# Mutating a nanobody against a Streptomyces DUF5133 protein

The target is a DUF5133 domain-containing protein from an unclassified Streptomyces.

Target sequence: MITPPPQTLRALLARYAEACVRMLEADTAARRRVVQDTAYTLCVATGTCDIKDALAEADRLLAEGRSDASVRRPGAGRDQAGQTLVA

Starting nanobody, numbered sequentially rather than by an antibody scheme: QVQLQESGGGLVQAGGSLRLSCAASGTDFSINTVGWYRQAPGKERELVAGIAPLDITNYADSVKGRFTISRDNAKNTVYLQMNSLKPEDTAVYYCAVLDIGGRSGLDPEIYWGQGTQVTVSS

Every structure and binding outcome here is a computed prediction, with no experimental measurement behind it.

## Thr33Val + Ser104Asp + Glu109Tyr

What is the expected outcome of Thr33Val + Ser104Asp + Glu109Tyr?

Prediction: Probably diminished binding.

In the nanobody's CDR1, Val33 keeps threonine's contact with target Cys20 and adds Leu24. In CDR3, Asp104 loses serine's hydrogen bond to the target's Cys49 backbone, while Tyr109 only grazes target Met23 and Arg32. The lost bond may matter, but no mutation is isolated. The starting sequence remains the working design.

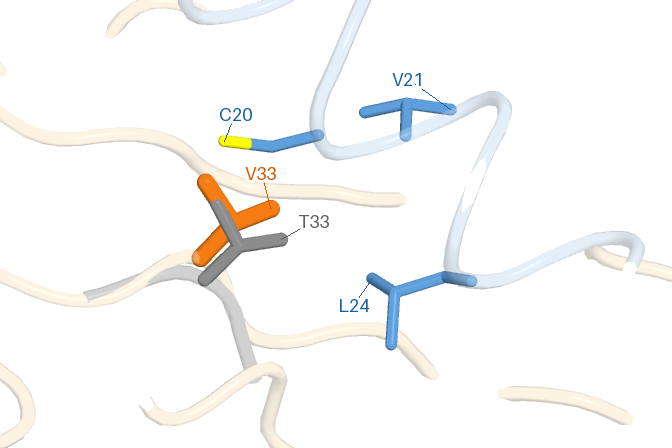
Thr33Val beside target Cys20, Val21 and Leu24, with the old side chain gray, the new one orange and target residues blue. These views use one predicted model apiece and draw its polar contacts as dashes; some don't hold up in repeat predictions, and the text doesn't count them.

## Asp107Gly

Suppose Asp107Gly were present. Would the nanobody bind more poorly?

Prediction: No, about as well as before.

Asp107 in CDR3 only brushes target Arg32 and Gln36, and glycine still brushes Gln36. The acidic side chain appears to contribute little. The mutation is not kept.

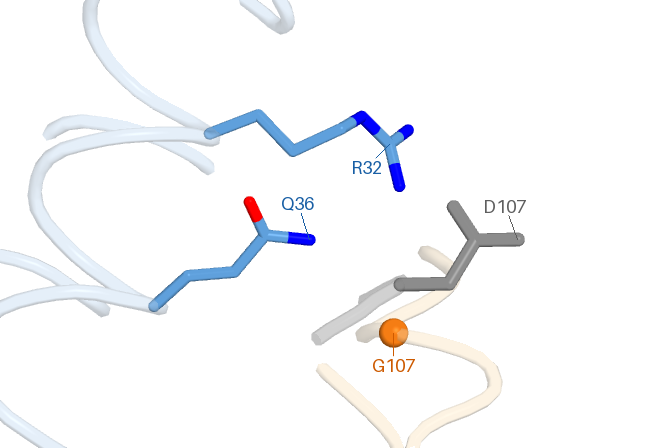
Asp107Gly with target Arg32 and Gln36.

## Ile31Leu + Thr33Phe + Ile110Lys

Does Ile31Leu + Thr33Phe + Ile110Lys weaken the interaction?

Prediction: Yes, it weakens it.

Leu31 in CDR1 gives up isoleucine's contact with target Lys52 and just skims Leu55. Phe33 reaches beyond target Cys20 to Val21 and Leu24. Lys110 in CDR3 retains target Met23, Leu24 and Asp27, but brings a charge to a partly greasy patch. Any of these could be responsible, and all are dropped.

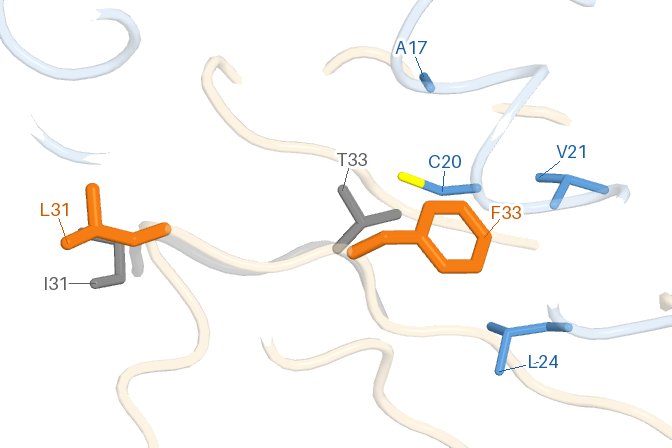
Thr33Phe and Ile31Leu near target Ala17, Cys20, Val21 and Leu24, with the old binder overlaid on the new pose.

## Gly35Tyr

Is Gly35Tyr better, worse or the same as the working design?

Prediction: Worse.

Gly35, at the end of CDR1, lightly touches target Leu24. With tyrosine, the complex cannot be modelled reliably, so there are no new contacts to read. The ring may simply lack room, and glycine stays.

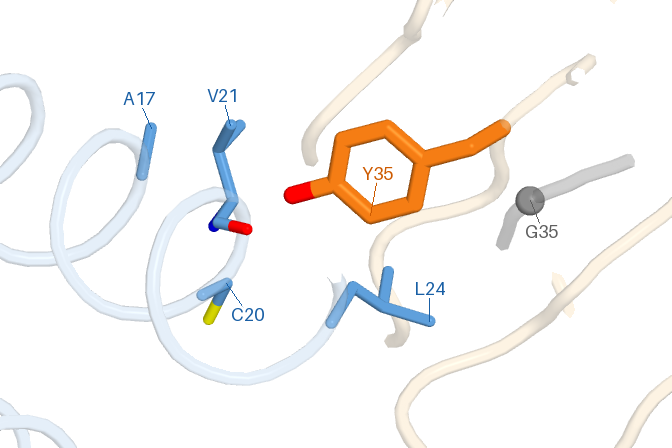
Gly35Tyr with target Ala17, Cys20, Val21 and Leu24.

## Val34Met

Is Val34Met a better, worse or equivalent binder?

Prediction: Equivalent.

Both side chains at this CDR1 position make only glancing contact with target Leu24. Methionine's extra length finds nothing new, and the working design is unchanged.

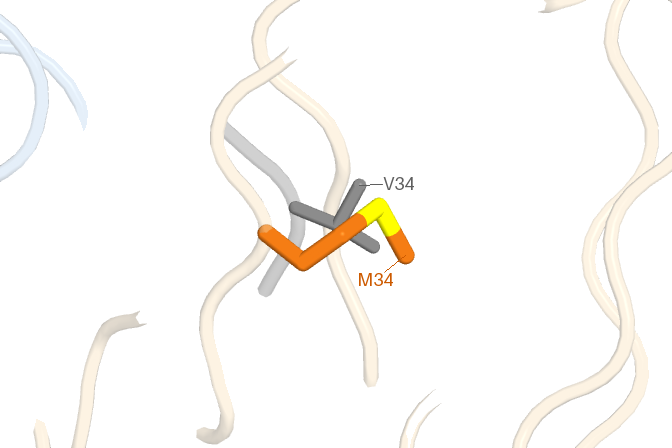
Val34Met, with no target residue close enough to draw.

## Gly35Phe

What is the expected outcome of Gly35Phe?

Prediction: Probably greatly diminished binding.

Glycine's light touch on target Leu24 again gives way to an uncertain model. Phenylalanine lacks tyrosine's hydroxyl, which points to the ring's bulk as the shared problem. It is discarded.

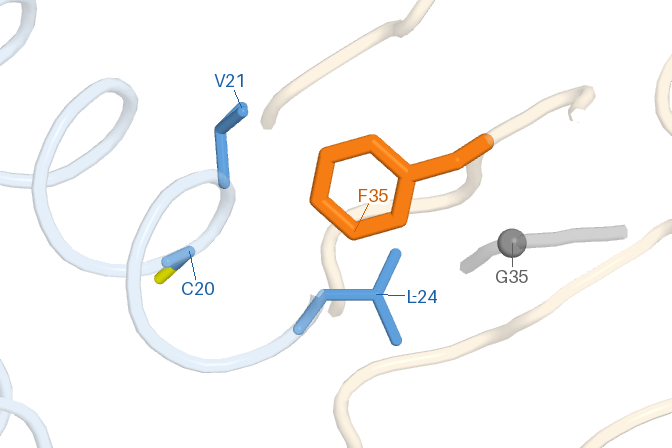
Gly35Phe with target Cys20, Val21 and Leu24.

## Leu54Val

Would Leu54Val make the nanobody a poorer binder?

Prediction: No, about as good as before.

Leu54 in CDR2 rests against target Leu13. Valine holds that contact and also meets Asp59, so leucine's length seems dispensable. With no clear gain, Leu54 stays.

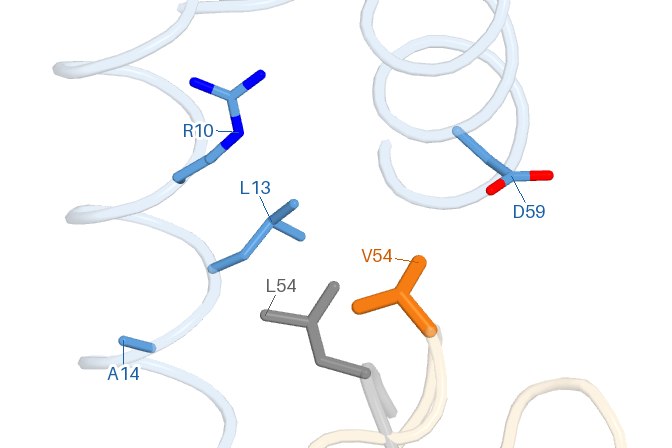
Leu54Val with target Arg10, Leu13, Ala14 and Asp59.

## Thr33Tyr + Pro53Ile + Leu106Asn

Does Thr33Tyr + Pro53Ile + Leu106Asn weaken the interaction?

Prediction: Yes, the interaction loosens.

Tyr33 extends from target Cys20 to Val21 and Leu24, and Ile53 in CDR2 keeps proline's contact with target Leu55. In CDR3, Asn106 loses the backbone hydrogen bond to target Gln36, though binder Asp107 now bonds to that residue. The contacts single out no culprit, and the set is dropped.

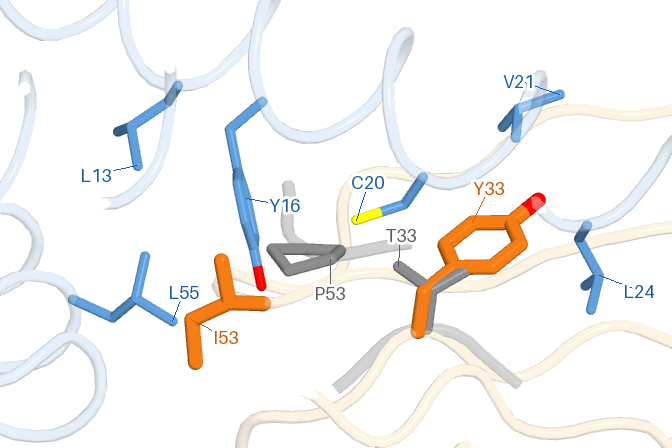
Thr33Tyr and Pro53Ile with target Leu13, Tyr16, Cys20, Val21, Leu24 and Leu55.

## Thr33Lys

How does Thr33Lys compare with the working design?

Prediction: Much worse.

Threonine sits against target Cys20, whereas lysine yields no trustworthy placement of the nanobody. A long, charged side chain plausibly suits this hydrophobic stretch of helix poorly. Thr33 stays.

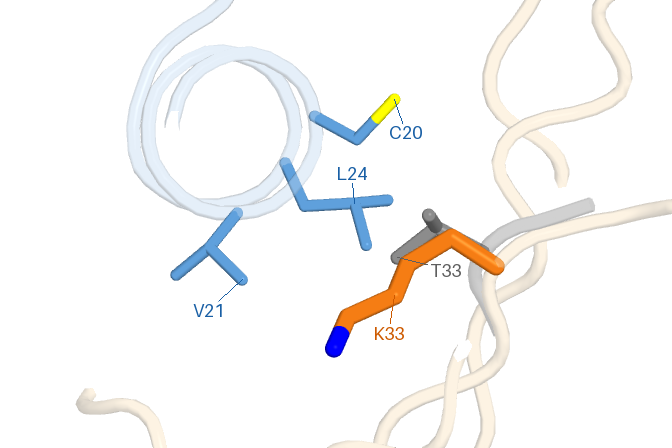
Thr33Lys with target Cys20, Val21 and Leu24.

## Gly35Trp + Asp107Gln + Ile110Phe

Is Gly35Trp + Asp107Gln + Ile110Phe better, worse or equivalent?

Prediction: A far worse binder.

Beforehand, Ile110 nestles against target Met23, Leu24 and Asp27, while Gly35 and Asp107 make faint contacts. The mutant has no dependable modelled complex. Earlier rings at position 35 make Trp35 a suspect, without clearing the other mutations. None is kept.

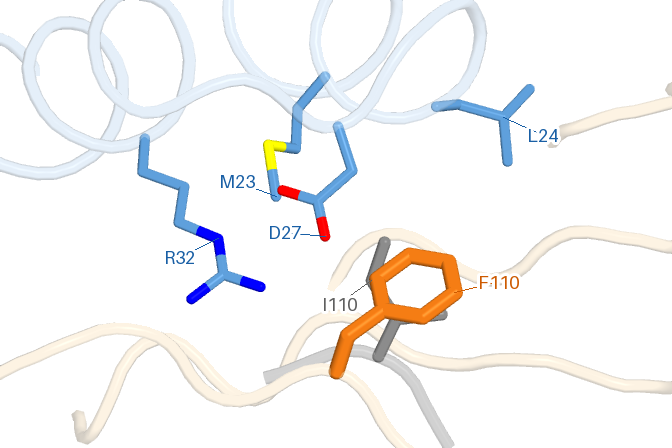
Ile110Phe with target Met23, Leu24, Asp27 and Arg32.

## Val34Ile + Ala52Trp + Pro108Asn

What is the expected outcome of Val34Ile + Ala52Trp + Pro108Asn?

Prediction: Probably much weaker binding.

Val34 is marginal, but Ala52 in CDR2 contacts target Ala17. Pro108 in CDR3 lies against target Met23, Arg32 and Val35, with a backbone hydrogen bond to Arg32. The mutant's binding position is unresolved. Crowding at 52 or lost nonpolar packing at 108 could contribute, and the set is rejected.

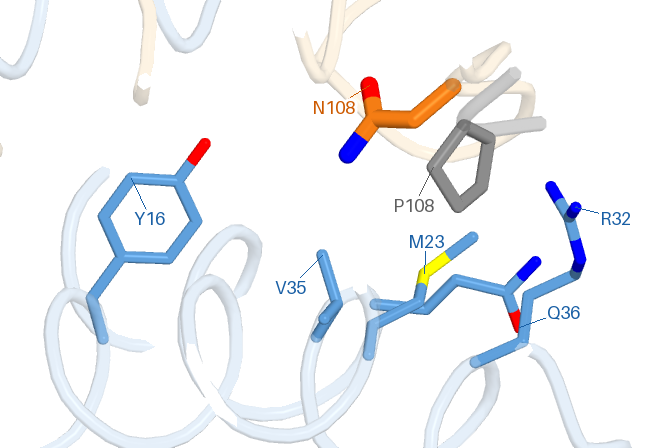
Pro108Asn with target Tyr16, Met23, Arg32, Val35 and Gln36.

## Ala52Leu

Suppose Ala52Leu were present. Would binding suffer?

Prediction: No, it stays about the same.

Leucine keeps target Ala17 and adds Val21. Binder Glu109 gains a salt bridge to target Arg32, but binder Ile56 loses its contact with Ala17. These changes may cancel, and Ala52 stays.

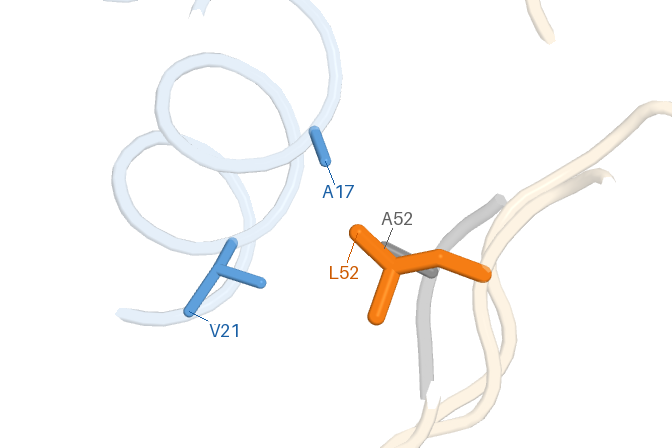
Ala52Leu with target Ala17 and Val21.

## Gly35Trp

Does Gly35Trp alone weaken the interaction?

Prediction: Yes, severely.

Where glycine just reaches target Leu24, tryptophan leaves no credible model of the complex. Like tyrosine and phenylalanine, it probably cannot fit, and this mutation alone could account for the earlier result with Asp107Gln + Ile110Phe. Glycine is retained.

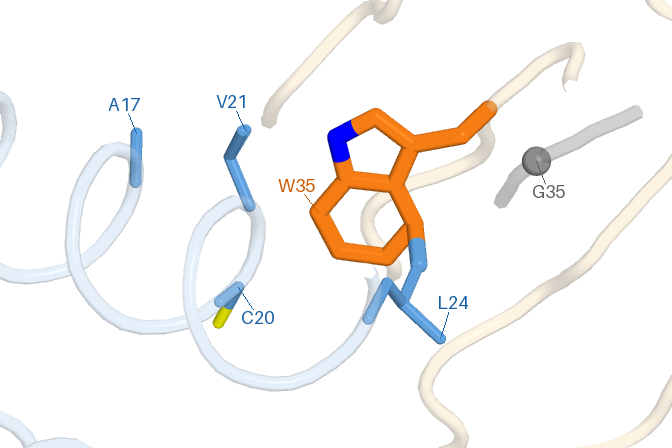
Gly35Trp with target Ala17, Cys20, Val21 and Leu24.

## Ala52Trp

Is Ala52Trp alone better, worse or the same as the working design?

Prediction: Worse.

Trp52 contacts target Ala17 and Val21 and hydrogen-bonds to the Ala17 backbone. As with leucine, binder Glu109 pairs with target Arg32 and binder Ile56 leaves Ala17. Similar contacts with a poorer result suggest that the ring is too bulky. It is not adopted.

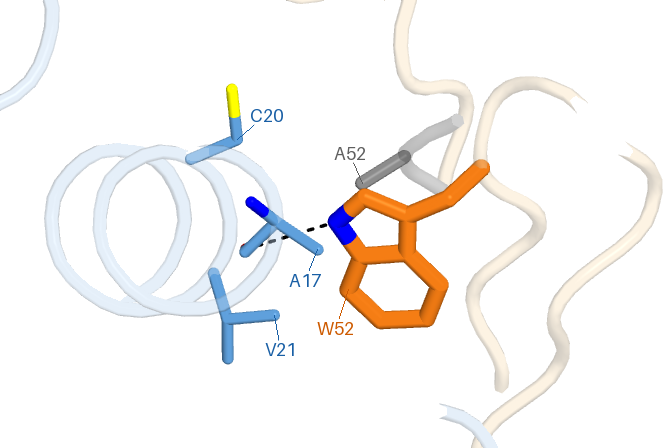
Ala52Trp with target Ala17, Cys20 and Val21.

## Leu54Ala + Asn58Val + Pro108Trp

Is Leu54Ala + Asn58Val + Pro108Trp better, worse or equivalent?

Prediction: A better binder.

Trp108 keeps the backbone hydrogen bond to target Arg32 and the contact with Val35. It leaves Met23, reaches Gln36, Ala39 and Ile51, and hydrogen-bonds to Tyr16. In CDR2, Val58 offers target Val21 a nonpolar partner in place of asparagine, while Ala54 only skims target Leu13, Asp59 and Leu62.

Elsewhere, binder Leu47 gains a backbone hydrogen bond with target Glu25, binder Ile56 meets target Ala14, and binder Leu106 loses its bond to target Gln36. Tryptophan's reach across helices is an appealing explanation, but the credit cannot be divided. This mutant becomes the working design.

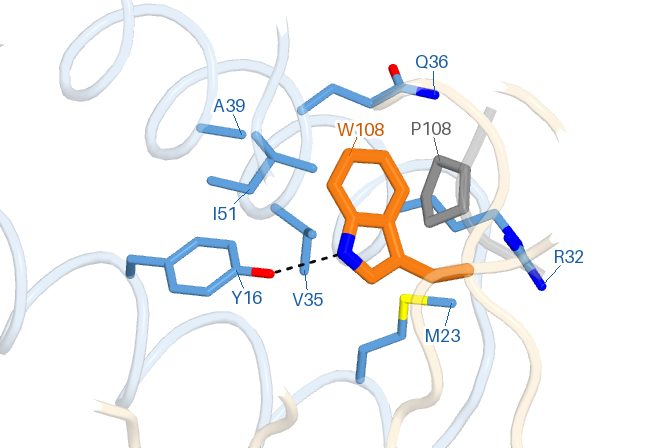
Pro108Trp with target Tyr16, Met23, Arg32, Val35, Gln36, Ala39 and Ile51.

## Arg103Gly

What is the expected outcome of Arg103Gly?

Prediction: Probably improved binding.

Neither arginine nor glycine at this CDR3 position touches the target consistently, so contacts do not explain the gain. Loop flexibility or the removal of a charge might. Gly103 joins the working design.

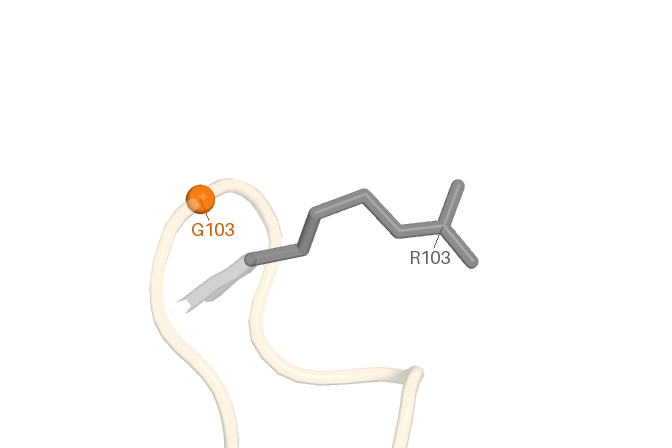
Arg103Gly, with no target residue near enough to show.

## Ala52Ile

Would Ala52Ile make the working design a poorer binder?

Prediction: No, a better one.

Isoleucine keeps target Ala17 and adds Leu13 and Tyr16, while binder Ala54 settles against target Asp59. In exchange, binder Ile56 loses target Ala17, binder Leu98 loses target Val35, and binder Trp108 loses its hydrogen bond to target Tyr16.

Leucine and tryptophan reached toward target Val21 instead, so isoleucine's early branch may fit this spot better. They were tried in the starting sequence, however, so the surroundings could also matter. Ile52 is kept.

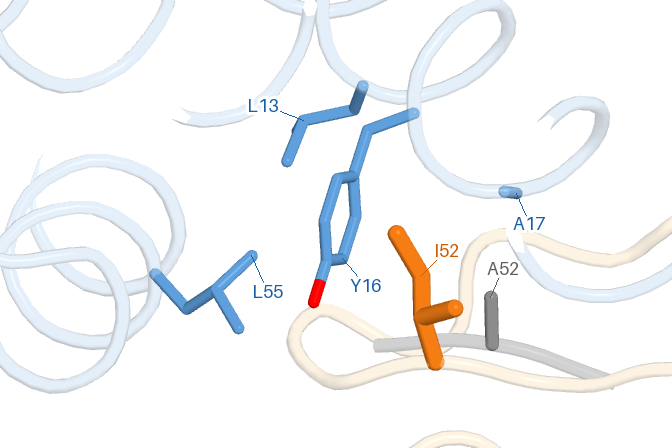
Ala52Ile with target Leu13, Tyr16, Ala17 and Leu55.

## The final design

The best design carries Ala52Ile + Leu54Ala + Asn58Val + Arg103Gly + Pro108Trp. It is predicted to bind far better than the start, with a confidently modelled interface.

Final sequence: QVQLQESGGGLVQAGGSLRLSCAASGTDFSINTVGWYRQAPGKERELVAGIIPADITVYADSVKGRFTISRDNAKNTVYLQMNSLKPEDTAVYYCAVLDIGGGSGLDWEIYWGQGTQVTVSS

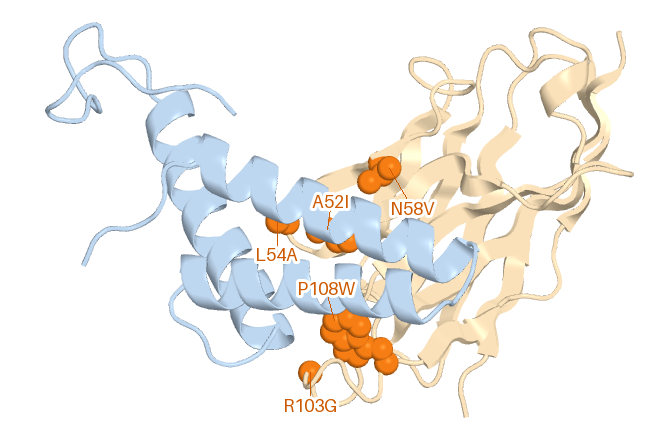
The final complex, with the target pale blue, the binder pale orange and the mutated side chains as orange spheres.

## What this target wants from a binder

The predictions favor mostly nonpolar coverage of the target helix running from Leu13 to Glu25. Binder Ile52, Ile56 and Val58 cover its Leu13 to Glu18 stretch with branched side chains, and small Thr33 meets its Cys20. Binder Leu98 and Ile110 cover target Met23 and Leu24, while framework Tyr37 and Leu47 add packing and hydrogen bonds around target Val21 and Glu25.

On the neighboring helices, the favored design places a large aromatic, Trp108, against target Val35, Ala39 and Ile51, with a backbone bond to Arg32. Binder Ile31, Pro53 and Ile100 supply nonpolar contacts to target Ile51, Lys52 and Leu55. Binder position 54 tolerates smaller side chains, and glycine is preferred to arginine at 103.

The predictions argue against aromatic rings at binder position 35, lysine at 33 and tryptophan at 52. Valine and aromatics at 33 appear only in losing combinations, so their own effect is uncertain. Extra contacts alone do not ensure better predicted binding: side chains seem to need the right size and shape for their spot.